# Nanobody variants against a thrombospondin-like N-terminal domain

The target was a thrombospondin-like N-terminal domain-containing protein from Euteleosteomorpha.

Target sequence: MIYTVCSQCESILPFSGPSIVNHPSSEPVDVLKVLEFQNYPEGVRKTSGFCTNRRASKPDTAYRVAKQVQFSVPTTQLFPGGVFPEDFSILTTVRPKSGLQSFLLSIYNEQGVQQLGVEVGRSPVFLYEDQTGKPAPEDYPLFSTLNLADGKWHRVAISVEKKTVTIIVDCKKKIAKPLLRSDQASVSTNGITVFGTRILDEEVFQGDIQQLLIVPDAKAAYDYCEHYSPDCDTPHGDSLQAQEPEEEVSQPGRMRRVFNCSST

Starting nanobody, numbered sequentially rather than by an antibody scheme: EVQLVESGGGLVQPGGSLRLSCAASGFTIKKSELSWVRQAPGKGLEWVSYIFVPIDYTNYADSVKGRFTISRDNSKNTLYLQMNSLRAEDTASYYCARRGRYGGEFDVWGQGTLVTVSS

This is the structural model for those sequences.
Amino acid sequence: MIYTVCSQCESILPFSGPSIVNHPSSEPVDVLKVLEFQNYPEGVRKTSGFCTNRRASKPDTAYRVAKQVQFSVPTTQLFPGGVFPEDFSILTTVRPKSGLQSFLLSIYNEQGVQQLGVEVGRSPVFLYEDQTGKPAPEDYPLFSTLNLADGKWHRVAISVEKKTVTIIVDCKKKIAKPLLRSDQASVSTNGITVFGTRILDEEVFQGDIQQLLIVPDAKAAYDYCEHYSPDCDTPHGDSLQAQEPEEEVSQPGRMRRVFNCSST
Amino acid sequence: EVQLVESGGGLVQPGGSLRLSCAASGFTIKKSELSWVRQAPGKGLEWVSYIFVPIDYTNYADSVKGRFTISRDNSKNTLYLQMNSLRAEDTASYYCARRGRYGGEFDVWGQGTLVTVSS
């Protein structure tokens, strides 16, 4: 059953790992569990998580992802019922390497068009493009006041509801933007989901990640800190410093501004 | 300059095989998504196959599944399309194209190579 073609995703399918939600509308999709991170694939090791002191018997743990490591899974393994929710939340607890600019999560359709992307870095973009090609790249939501790659842990929740995307950072900073998608917008489940990269990017995600969920409920983003990442007496204050020369601040916004060259 | 150049087209009998090549220059294919797209005489463009090279993931149009195989050689910076069990309806100009960073558009196209399947 183990295959080396395409991705490591084939090697994880027949294992006894937890069965990720088929298509129940209320069940969270645990992307890291589907990728089998709990089995510490090559390039993934255990590290301390977001919270060092909870009332639970165990401290938080997380996954440290090494440089140049890529992970993928057929999107049908995340959504076995074949339906990606129109409205949803993405919940993640992550500590990117300081100065990093990369995609944490990318979903491609069956023809290789990227339909969903969650960027971590300065001025992150939320890439969403429905089956009709909307929004166009010049209209992707851009969160120009954020820096998610400052070397600190962040709890990030993204709510997609109708024609609005809202990002909530660290249970406090909330920013809503229009999402100019068509009515009945859809994301195909017949392609591939990629963790840590996208096409043409030189840098692959490097840093720590504790959680990455896709929840078929746009409201879940607003409850992230209460229900999915509750009470922490002692959050980590440590910064994850770049282990290589930091990427020069090469204008992450300029990279997205270059989008205008391809929009027409 | 970023370029894609196809080669390997020609005349082949039904049931025959042909291998197309697409040489890339000015960028590395190992970070790219590359597609084969074809255009039959007098018809529109038809997507055939793609490879997402970083993870070696491939997919195909239903019309060619099981007969065509996309592959690449990173050291030669070259994409391939192996076409087996060719049929008359496979007659087309075959283009290789690179998916742009954003949106669904291809930002680099080759000039095409003609494949003719006839008795």

Nothing was measured, and all structures and effects on binding are computed predictions.

## CDR3 and position 57 of CDR2

Applied to the starting design, G to A at position 103 was predicted to disfavor binding strongly. This CDR3 glycine had made a backbone hydrogen bond with target Y140, whereas the variant had no reliable bound structure. The loop may need glycine's small size or backbone freedom here.

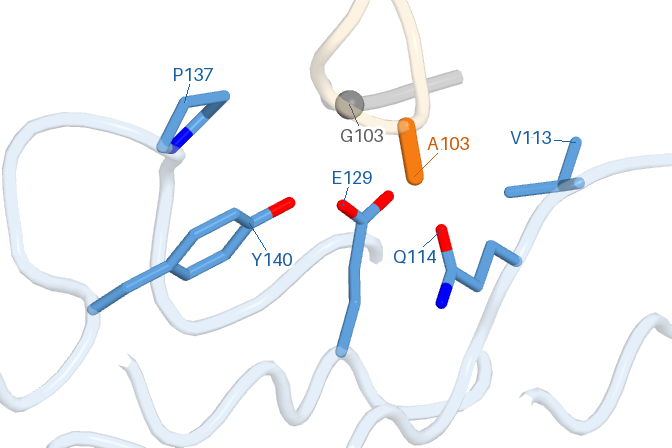
G to A at position 103 near target E129, P137 and Y140, with the old side chain gray, the new one orange and target residues blue. Dashes in these pictures mark polar contacts in a single prediction; the description keeps to bonds found in a majority of the models.

Y to L at position 57 greatly impaired modelled binding. The CDR2 tyrosine had rested against target I192, and with leucine the nanobody could not be placed confidently. Hydrophobicity alone was apparently no substitute for the broad ring.

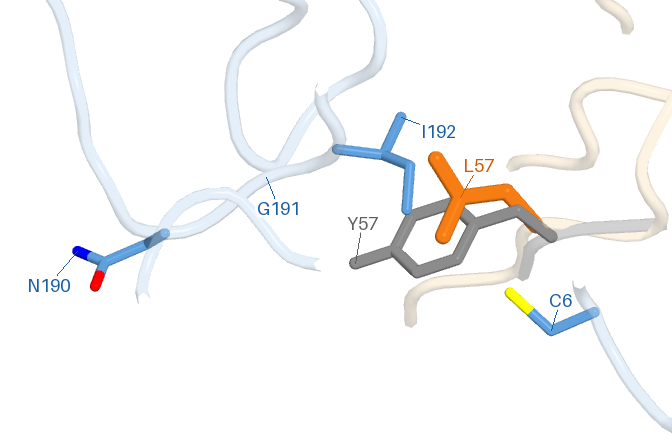
Y to L at position 57, overlaid on the earlier pose near target G191 and I192.

G to A at position 104 produced a predicted gain in binding and entered the working design. Glycine had only grazed target V113 and E129, whereas alanine packed against V113. The added methyl group plausibly filled a small gap, although binder R98 lost its contact with target L200.

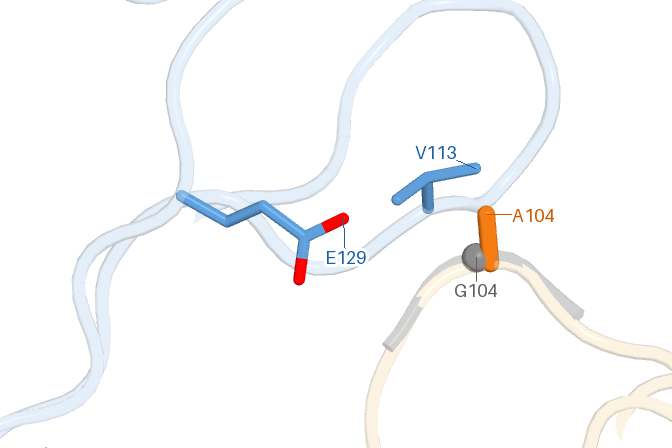
G to A at position 104, with target V113 and E129.

In silico, G to D at position 103 lowered affinity sharply. No dependable pose remained to support the backbone bond with target Y140. Since uncharged alanine had also been costly, the likely difficulty was having any side chain here.

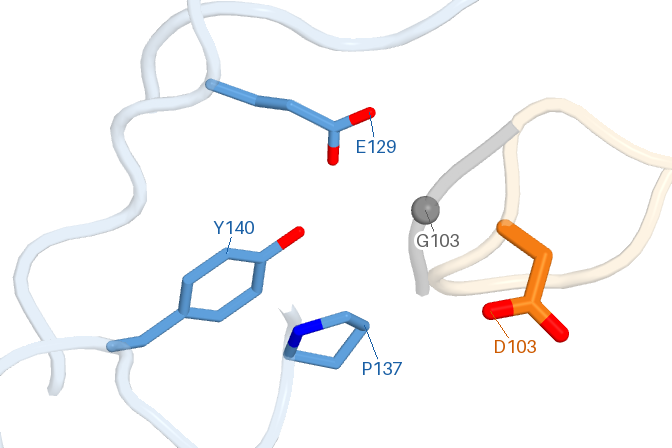
G to D at position 103, with target E129, P137 and Y140.

R to Y at position 101 was computed to be binding-neutral, and arginine stayed. It formed a salt bridge with target D201 and bonded to the L200 backbone, but lay near the like charge of target R198. Tyrosine kept the packing on L200 and the backbone bond to R198, and added hydrogen bonds to R198 and D201. These contacts and the relief of repulsion may have offset the lost interactions.

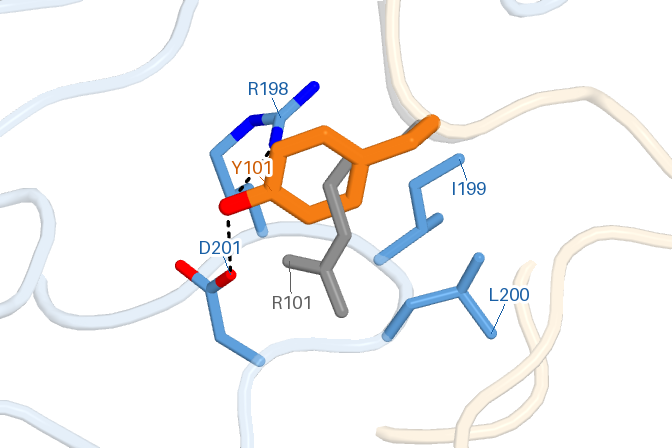
R to Y at position 101, with target R198, L200 and D201.

Y to N at position 57 severely impaired predicted binding. As with leucine, the ring's contact with target I192 gave way to an uncertain pose. With polar and nonpolar replacements both costly, the aromatic surface appeared important.

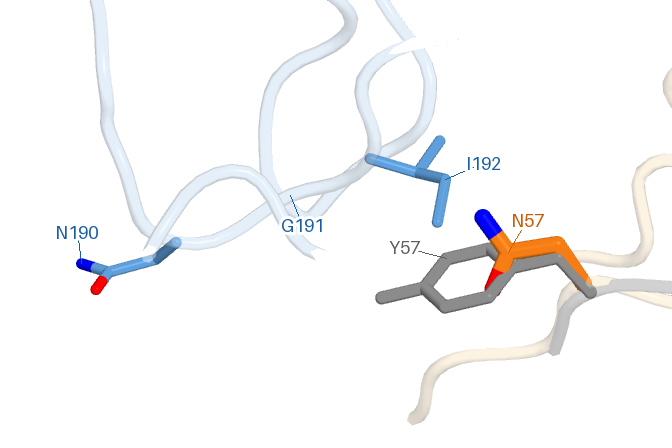
Y to N at position 57, overlaid on the earlier pose near target N190, G191 and I192.

## Position 54 of CDR2 and the CDR3 loop

P to S at position 54, together with A to S at position 104, produced a modelled gain in binding, and both were carried forward. S104 still packed on target V113, while position 54 exchanged a faint contact with target Q70 for one with I199. Binder Y50, F52 and I55 gained contacts with target E110, G112 and I199, respectively, while binder K31, E33 and F52 lost others. The interface seemed to have resettled, and neither change could be credited alone.

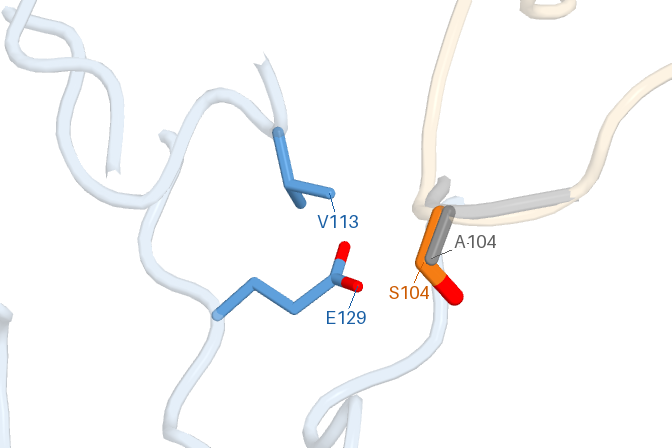
A to S at position 104 near target V113 and E129, with the old binder overlaid on the new pose.

S to D at position 54, with G to A at position 103, was expected to lower affinity greatly. D54 gained a hydrogen bond to target Q70, but A103 held no stable contact where glycine had brushed target V113, E129, P137 and Y140. Neighboring binder R101 lost its bond to the target L200 backbone, and binder Y102 left target L127. Alanine's earlier result made it the likelier cause, although D54 was never tested alone.

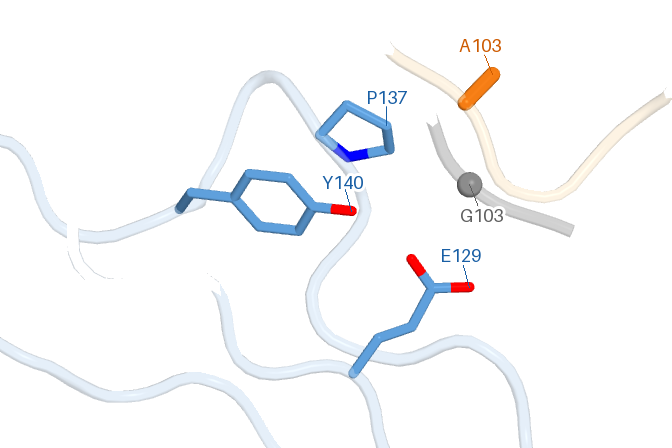
G to A at position 103, with target E129, P137 and Y140.

Applied to the working design, R to V at position 99 and Y to M at position 102 heavily disfavored computed binding. R99 had bonded to the backbone of target Q111, and Y102 had lain against target L127, P137, Y140 and R198. The variant yielded no trustworthy pose. Losing either the long hydrogen-bond donor or the ring could have been responsible.

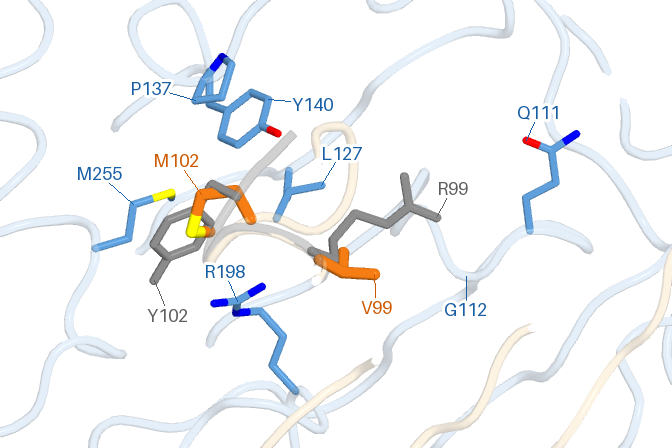
R to V at position 99 and Y to M at position 102, overlaid on the earlier pose near target Q111, P137, Y140 and R198.

## Positions 33 and 52 of CDR1 and CDR2

E to I at position 33 greatly boosted predicted binding and joined the working design. Glutamate had packed only on target G112, whereas isoleucine also reached Y108 and I199. This largely nonpolar patch probably suited a hydrocarbon better than a carboxylate, which is costly to remove from water. Binder K31 regained a backbone bond with target L200, binder Y50 bonded to the target N109 backbone, and binder F52 returned to target V194, although some other contacts lapsed.

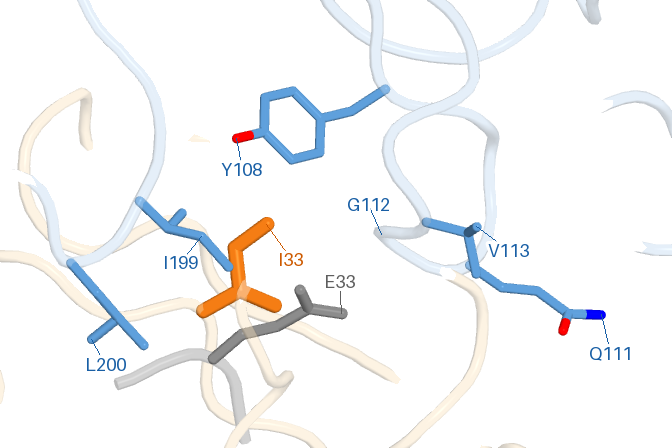
E to I at position 33, with target Y108, G112 and I199.

F to D at position 52 produced a large loss in modelled binding. Phenylalanine had covered target Y108, V194 and I199, while aspartate made no lasting contact, as might be expected of a short, charged group facing a hydrophobic surface. Binder I33 also lost target G112 and I199. A new salt bridge between binder K31 and target D201 evidently did not compensate.

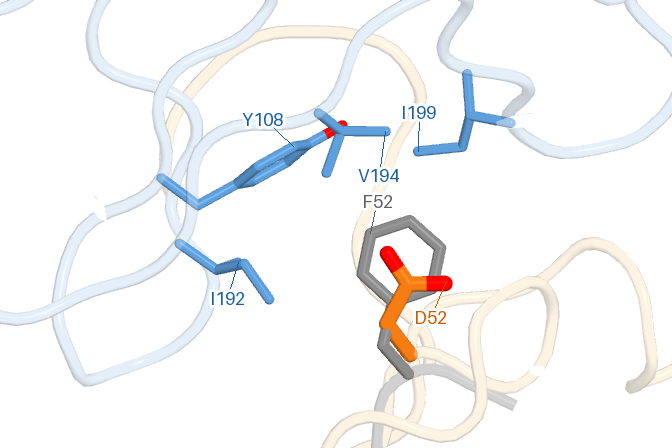
F to D at position 52, with target Y108, V194 and I199.

## Residues facing target R198 to D201

In silico, G to H at position 100 left affinity about the same and was not retained. Glycine had skimmed target I199 and L200, and histidine only skimmed I199. The position seemed to have room for a ring but little for it to engage.

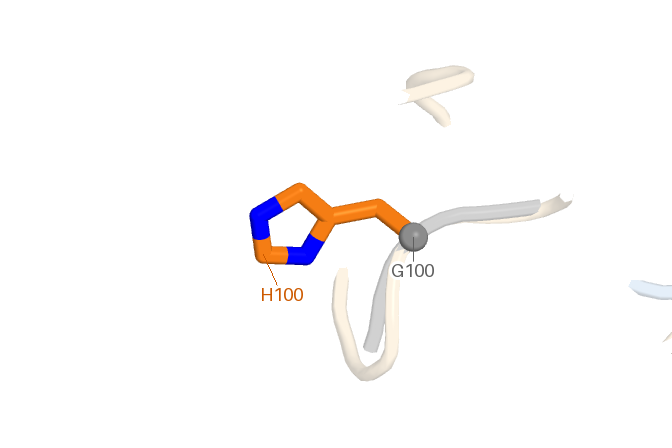
G to H at position 100, with the old binder overlaid on the new pose and no target residue near enough to draw.

K to N at position 31, with R to K at position 101, was predicted to be binding-neutral, so neither was adopted. N31 kept the bond to target L200, which ran between backbones and required no particular side chain. K101 preserved the salt bridge with target D201 and the packing on L200, losing its bond to the L200 backbone but packing against R198.

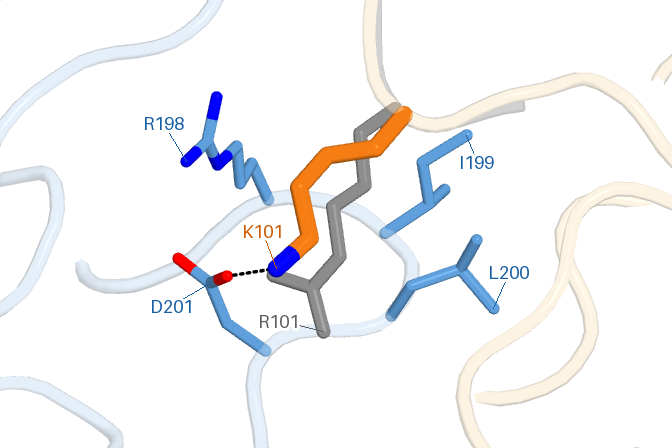
R to K at position 101, with target R198, L200 and D201.

Y to F at position 102 did not appreciably alter modelled binding, and tyrosine remained. Phenylalanine kept the contacts with target P137, Y140 and R198 but not L127, while binder S104 gained a backbone bond to target E129. The hydroxyl therefore appeared dispensable.

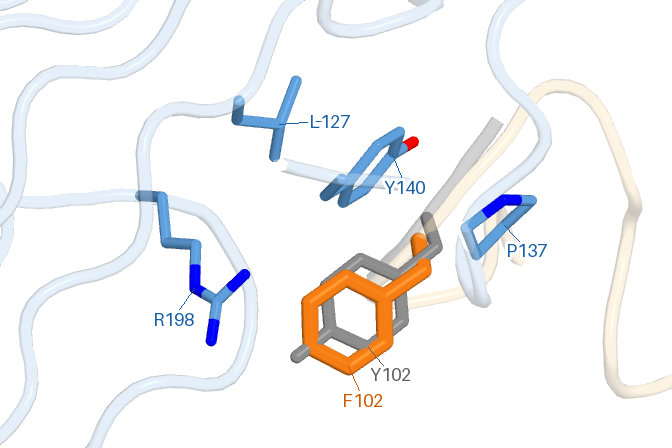
Y to F at position 102, with target L127, P137, Y140 and R198.

## The CDR1 and CDR2 face, with position 99

F to V at position 52 produced a large predicted loss in binding. Valine still touched target I199 but no longer reached Y108 or V194, and binder K31 and S54 lost their bonds to target L200 and Q70, respectively. Together with the aspartate variant, this suggested that the site needed bulk as well as hydrophobicity.

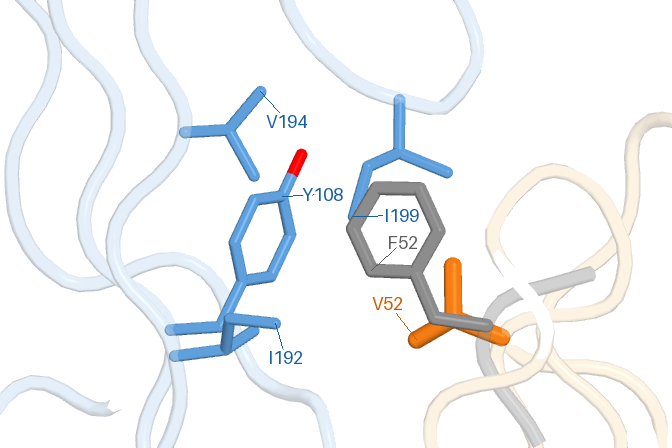
F to V at position 52, with target Y108, V194 and I199.

Y to G at position 50, with R to L at position 99, was expected to lower affinity markedly. Y50 had bonded to the target N109 backbone and lain along E110 to G112, while R99 had bonded to the backbone of target Q111 and G112. Neither new side chain could make such bonds, and no credible pose emerged. The individual effects could not be separated.

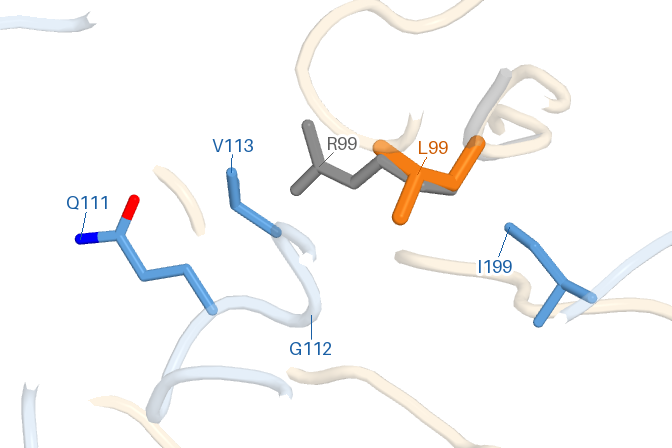
R to L at position 99, overlaid on the earlier pose near target Q111, G112 and I199.

S to F at position 32 disfavored computed binding and was not kept. Phenylalanine packed on target L200, which serine had hardly touched, but binder F52, I55 and R98 lost their contacts with target V194, S72 and L200, respectively. The bulky ring may have shifted the nanobody, gaining local packing at the expense of the wider interface.

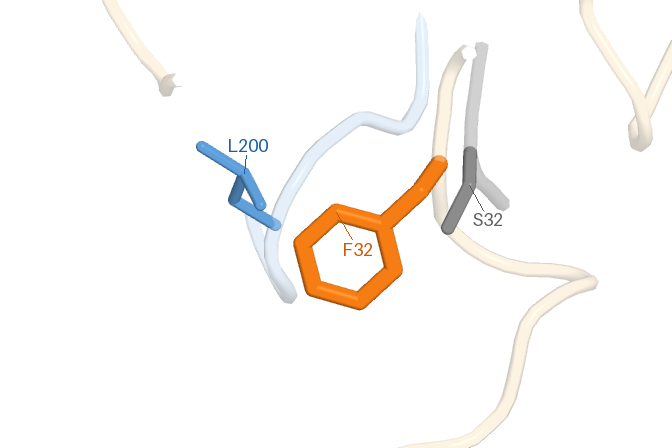
S to F at position 32, with target L200.

## The final design and the target's preferences

The best design combined E to I at position 33, P to S at position 54 and G to S at position 104. It was predicted to bind far better than the starting nanobody, with a confidently modelled interface.

Final sequence: EVQLVESGGGLVQPGGSLRLSCAASGFTIKKSILSWVRQAPGKGLEWVSYIFVSIDYTNYADSVKGRFTISRDNSKNTLYLQMNSLRAEDTASYYCARRGRYGSEFDVWGQGTLVTVSS

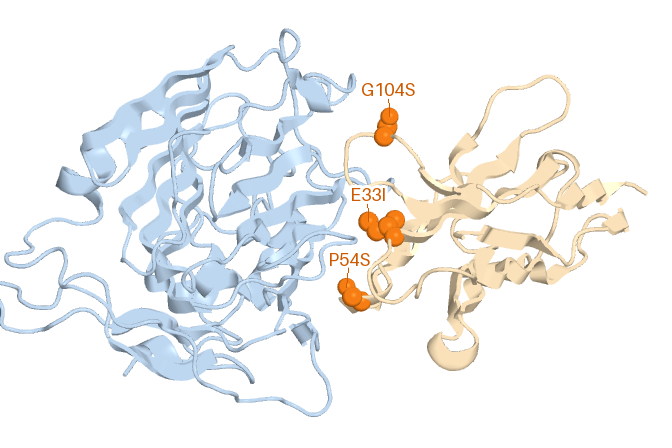
The final complex, with the target pale blue, the binder pale orange and side chains that differ from the start as orange spheres.

The predictions favored hydrophobic coverage of target Y108, V194 and I199, supplied by isoleucine at binder position 33 and a large ring at 52. They also favored tyrosine at 57 against target I192, and either tyrosine or phenylalanine at 102 against target P137, Y140 and R198. Binder Y50 and R99, which bonded to the target's N109 to G112 loop, appeared worth keeping, although each was changed only alongside another residue.

Small residues suited binder position 104 beside target V113, and serine at 54 was favored only as part of a pair. Positions 31, 100 and 101 tolerated the replacements tried. The predictions argued against replacing glycine at 103, shrinking the rings at 52 or 57, placing acidic side chains at 33 or 52, and adding bulk at 32.